The target is QuuD, a prophage antitermination protein Q homolog from Escherichia coli.

Target sequence: MRDIQMVLERWGAWAANNHEDVTWSSIAAGFKGLITSKVKSRPQCCDDDAMIICGCMARLKKNNSDLHDLLVDYYVVGMTFMSLAGKHCCSDGYIGKRLQKAEGIIEGMLMALDIRLEMDIVVNNSN

Starting minibinder: SVTAEDLRELAKELDREGNPVNASLVLYHIENSPEEDYDEIFKEYKKRGEKFRKLKKRRKKLLQ

Folding the sequences together gives this model.
């Protein structure tokens, strides 16, 4: 059983931290609230897993751009349910339902294609 | 110097290459960053685009 939230958390950290240079650090000093430190501090997935998830995200963008943008805001930018509810003028319960739908769509794409991620090996060595 | 329109064009380029996530982040930077940072934003996301293209080429080669 795949933990889709853990997958998207690791992918989100990869997407947030995809920089190669100290120059990004000086922009980050000017943008301290843009991508939250909690997202940037999460464990990242490998590049191969990230490219798979990016492909799923591109398909989601074509099919439902609002759900694509929600996943980016939540997992890459690090917006809270409260901030998202305010942005969309709705309840945080509604945000939670929309997020679960988006997560389910990504999980369904992975399942339908029988995709196995490197992250899947790391996830569950517990009893 | 880099303008907001230059950044919007970069976002369109990223989206066309199959990377709408970085495209959305560029647009988010336009809304949340002072114009004095636009040159650095453009440089950063251009680099991310090049990395993405390299990773796509690597995956395509492996599938062949």
């Amino acid at each position: 059983m795949r933990d889709i939230q853990m997958v998207l958390e690791r992918w989100g950290a990869w997407a947030a931290n995809n920089h190669e240079d100290v120059t990004w650090s000086s922009i980050a000093a000017g943008f301290k609230g843009l991508i939250t430190s909690k997202v940037k501090s999460r464990p990242q997935c490998c590049d191969d897993d990230a490219m798979i998830i990016c492909g799923c995200m591109a398909r989601l963008k074509k099919n439902n751009s609002d759900l694509h943008d929600l996943l980016v805001d939540y997992y890459v930018v690090g917006m809270t349910f409260m901030s998202l509810a305010g942005k969309h003028c709705c309840s945080d319960g509604y945000i939670g339902k929309r997020l679960q739908k988006a997560e389910g769509i990504i999980e369904g794409m992975l399942m339908a294609l029988d995709i196995r991620l490197e992250m899947d090996i790391v996830v569950n060595n517990s009893n | 110097s880099v303008t907001a329109e230059d950044l919007r064009e970069l976002a369109k380029e990223l989206d066309r290459e199959g990377n709408p996530v970085n495209a959305s982040l560029v647009l988010y930077h336009i809304e949340n960053s002072p114009e004095e940072d636009y040159d650095e934003i453009f440089k950063e996301y251009k680099k991310r685009g090049e990395k993405f293209r390299k990773l796509k080429k690597r995956r395509k080669k492996l599938l062949q």

All structures and binding effects described here are computed rather than measured.

## Variant 1

Binder E40 rests on target I27, while binder R48 hydrogen-bonds to the target's A15 and A16 backbone. Could E40→L + R48→Q cost the binder some grip?

Result: No, the predicted grip stays about the same. The pose shifts, with L40 meeting target A28 and Q48 hydrogen-bonding to target N18, perhaps offsetting the lost bonds. The starting design remains the running best.

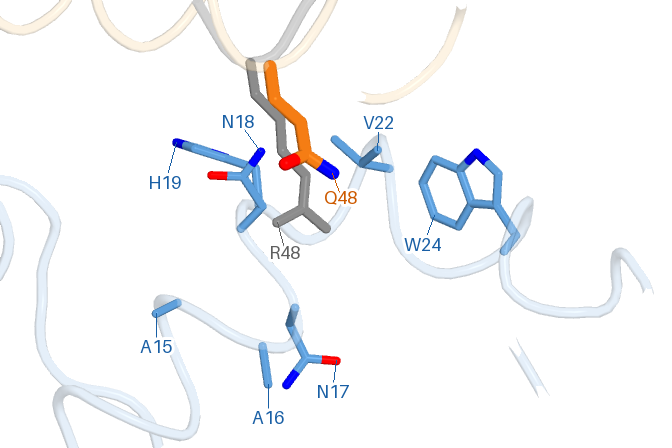
R48→Q near target A15, A16 and N18, with the old side chain gray, the new one orange and target residues blue. Each close-up shows one of several predicted models, with close polar atoms joined by dashes; the description keeps to bonds found in a majority of the models.

## Variant 2

Binder V21 sits against target W11, M57 and V72, and binder Y45 against target W24. Does V21→F + Y45→F weaken or strengthen the grip?

Result: Neither; predicted binding is essentially unchanged, and the pair is dropped. F21 keeps target W11 and trades the others for W14, A15 and C54, while F45 only grazes target I27. Position 21 apparently accommodates a larger hydrophobic group.

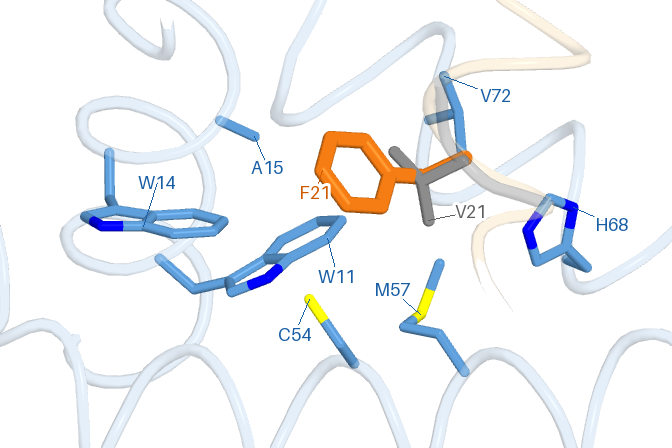
V21→F among target W11, W14, A15, C54, M57 and V72.

## Variant 3

On binder helix 3, R48 bonds to the target backbone and K51 to target N18. Is binding preserved with R48→N + K51→H?

Result: No, predicted binding is reduced. In a shifted pose, N48 hydrogen-bonds to target N18 and H19, and H51 to target E20, while binder R58 loses its salt bridge to target D48. Shorter reach and lost positive charge may hurt, though neither mutation can be singled out.

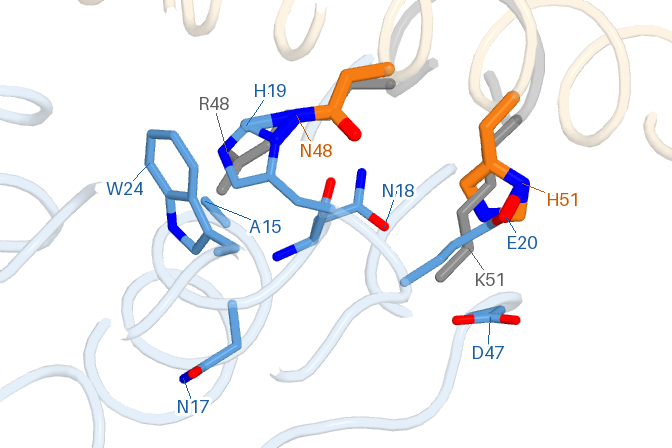
R48→N + K51→H beside target N18, H19 and E20.

## Variant 4

Y28, on binder helix 2, lies against target L34 and V77. How should Y28→V rank against the running best?

Result: Level with it in predicted binding, so tyrosine stays. V28 merely brushes target D73, suggesting that the ring is dispensable.

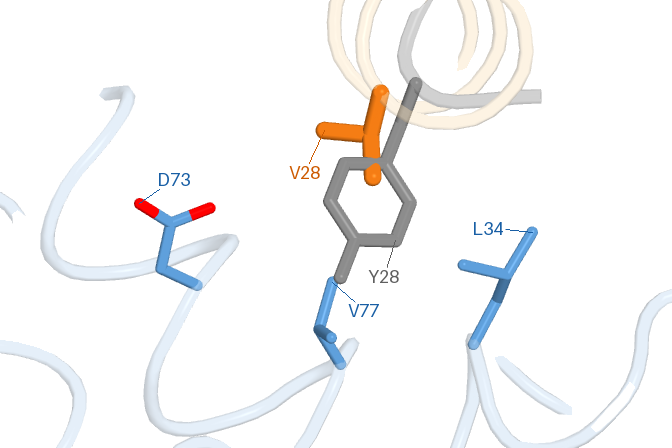
Y28→V with target L34, D73 and V77.

## Variant 5

Binder A4, on helix 1, has no lasting target contact, whereas Y28 meets target L34 and V77. Could A4→E + Y28→W loosen the grip?

Result: No, the modelled grip is much as before, and neither is kept. E4 stays off the interface, and W28 adds target G33 as the pose shifts. Extra bulk seems to offer little.

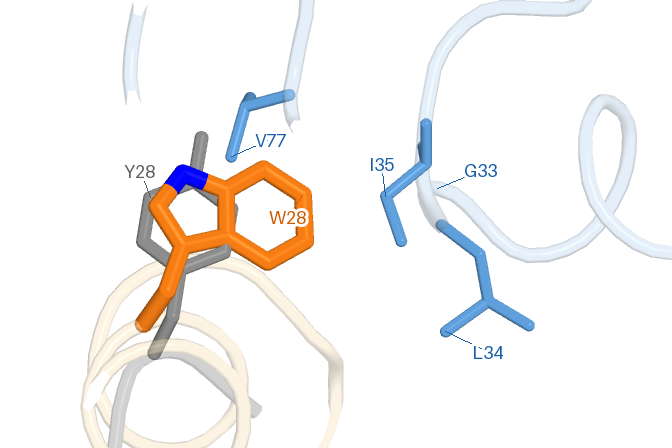
Y28→W with target G33, L34 and V77.

## Variant 6

Binder R59 leans on target M51, and binder Y28 on target L34 and V77. Does Y28→W + R59→H weaken or strengthen binding?

Result: Neither, by prediction, so the running best stands. The binder shifts, with W28 meeting target S26, I27 and V77, and H59 meeting target M51 and I52. Both positions appear to tolerate these swaps.

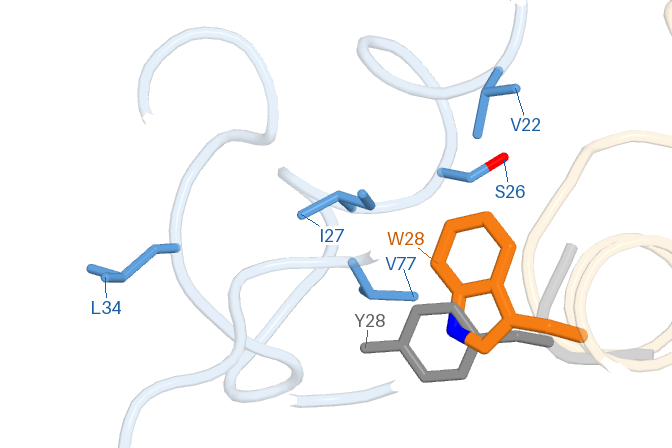
Y28→W with target S26, I27, L34 and V77.

## Variant 7

S24, on binder helix 2, lightly touches target H68, D69 and V72. Is binding preserved with S24→T?

Result: Preserved and improved in the prediction, making this the running best. T24 still makes only light contact, now including target K61, and binder Y28 gains a hydrogen bond to target D73. Threonine keeps the hydroxyl and adds a methyl group, which may settle the helix against the target.

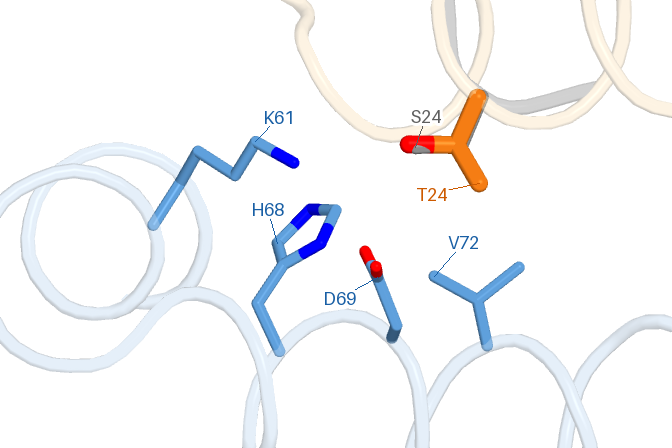
S24→T near target K61, H68, D69 and V72.

## Variant 8

Binder K47 has no regular partner, and binder K51 hydrogen-bonds to the target's N18 backbone. Where does K47→R + K51→R rank against the running best?

Result: Above it in predicted binding, and both mutations carry forward. R51 forms salt bridges with target E20 and D47, while R47 skims target N18, H19 and V22. Arginine's broad charged group can engage both acids, a likely explanation, although neither mutation is tested alone.

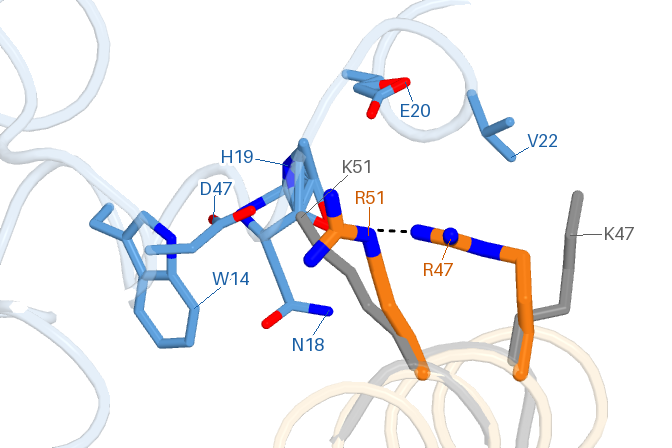
K47→R + K51→R near target N18, E20 and D47.

## Variant 9

Binder P20 nestles against target A58, K61 and H68, and binder E40 now grazes target S26 and I27. Could P20→Y + E40→N cost some grip?

Result: Yes, the predicted grip loosens slightly. Y20 loses target H68, and N40 meets target F31. Binder V21 and L25 also lose contacts, so the bulky tyrosine may unsettle helix 2, though its effect is not isolated.

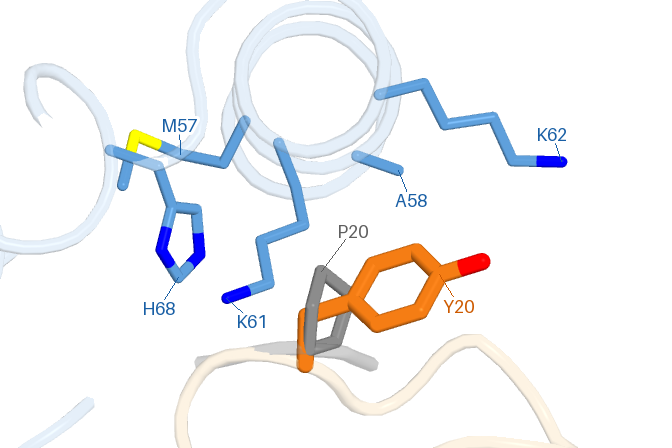
P20→Y beside target A58, K61 and H68.

## Variant 10

Binder H29 lies against target F31 and L34, while binder E40 skims target S26 and I27. Does H29→F + E40→A weaken or strengthen the grip?

Result: It slightly strengthens the predicted grip, and both mutations join the running best. F29 adds target I35, and A40 just brushes target S26. Phenylalanine plausibly suits this hydrophobic patch better, but removing the glutamate could also contribute.

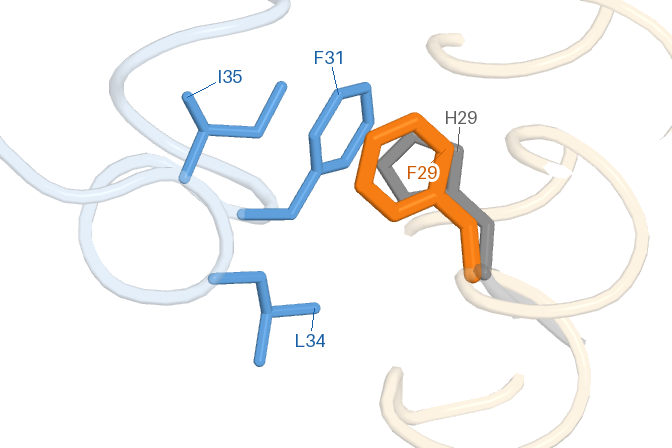
H29→F with target F31, L34 and I35.

## Variant 11

N22, on binder helix 2, makes faint contact with target A15. Is binding preserved with N22→M?

Result: Yes, predicted binding is essentially preserved, and the running best stands. M22 sits more closely on target A15, but binder R51 loses its bridge to target E20. Gains and losses may cancel.

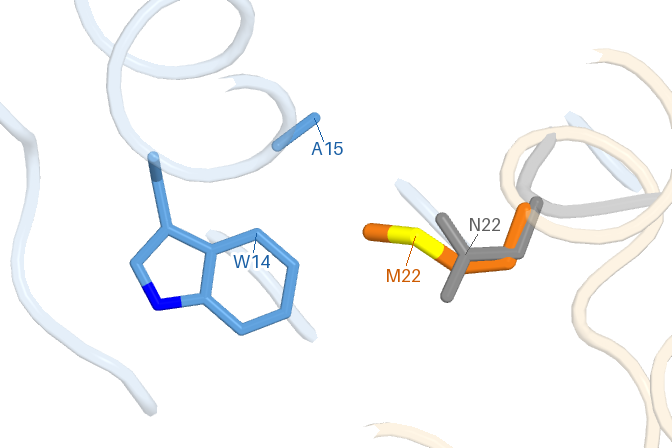
N22→M beside target W14 and A15.

## Variant 12

Binder Y28 contacts target L34 and V77, and now hydrogen-bonds to the L34 backbone. How should Y28→Q rank against the running best?

Result: Level in computed binding, so it is not adopted. Q28 keeps touching target L34 and hydrogen-bonds to target D73, again suggesting a permissive position.

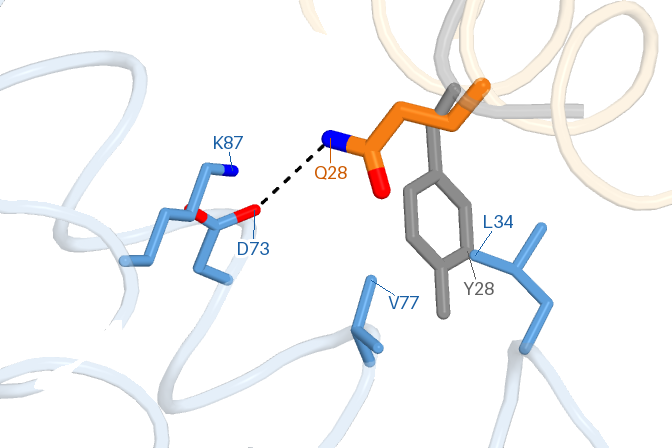
Y28→Q with target L34, D73 and V77.

## Variant 13

Binder L25 presses against target V72 and V76, while binder R59 now only grazes target M51 and I52. Could L25→S + R59→W cost the binder some grip?

Result: Yes, the predicted grip loosens greatly. No reliable bound arrangement emerges, so contacts cannot explain the drop. Small, polar serine may leave a hydrophobic patch uncovered, but the bulky tryptophan could also be responsible.

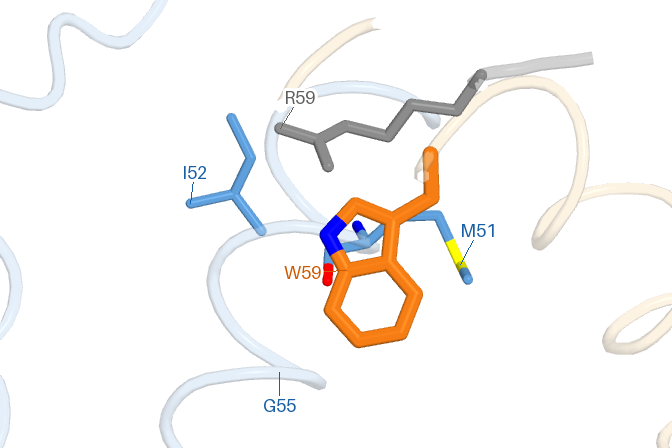
R59→W with target M51, I52 and G55.

## Variant 14

D37, on binder helix 3, lightly touches target G30 and F31. Does D37→L weaken or strengthen binding?

Result: It weakens predicted binding. L37 settles against target I27 and F31, but target E20 loses its salt bridge with binder R51 and lies close to binder E44. That electrostatic cost probably outweighs the added hydrophobic contact.

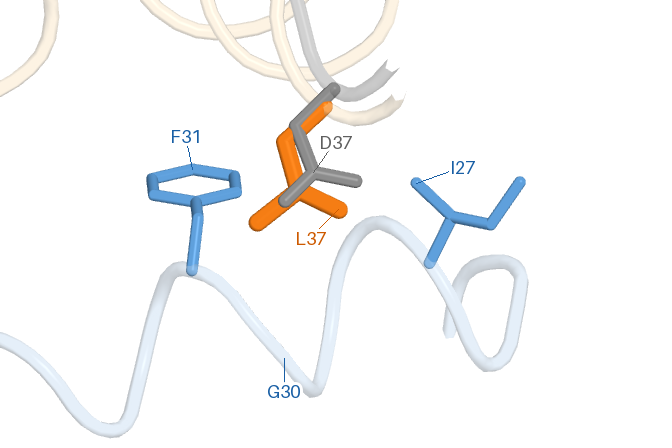
D37→L near target I27, G30 and F31.

## What does this target want from a binder?

The best design carries S24→T + H29→F + E40→A + K47→R + K51→R and ranks far above the start in predicted binding, with a confidently modelled interface.

Final sequence: SVTAEDLRELAKELDREGNPVNATLVLYFIENSPEEDYDAIFKEYKRRGERFRKLKKRRKKLLQ

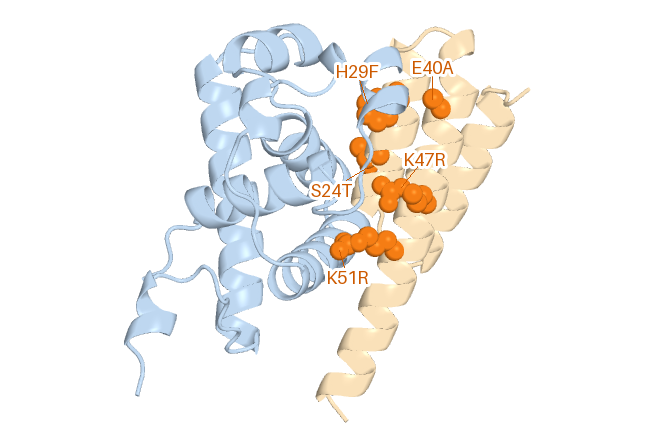
The final complex, with the target pale blue, the binder pale orange and mutated side chains as orange spheres.

On binder helix 2, the predictions favor a hydrophobic face: compact P20 against target A58, V21 against W11 and M57, L25 against V72 and V76, and aromatic F29 against F31, L34 and I35. Alongside these, small polar T24 hydrogen-bonds to target D69 in the final model.

On helix 3, they favor long, positive side chains, with R48 reaching the target's A15 and A16 backbone and R51 bridging target E20 and D47. Hydrophobic binder residues F52 and L55 cover target M51 but remain untested.

Binder position 28 tolerates varied chemistry. The predictions disfavor leucine at 37 and three paired changes: shortening 48 and 51, tyrosine at 20 with asparagine at 40 (slightly), and above all serine at 25 with tryptophan at 59.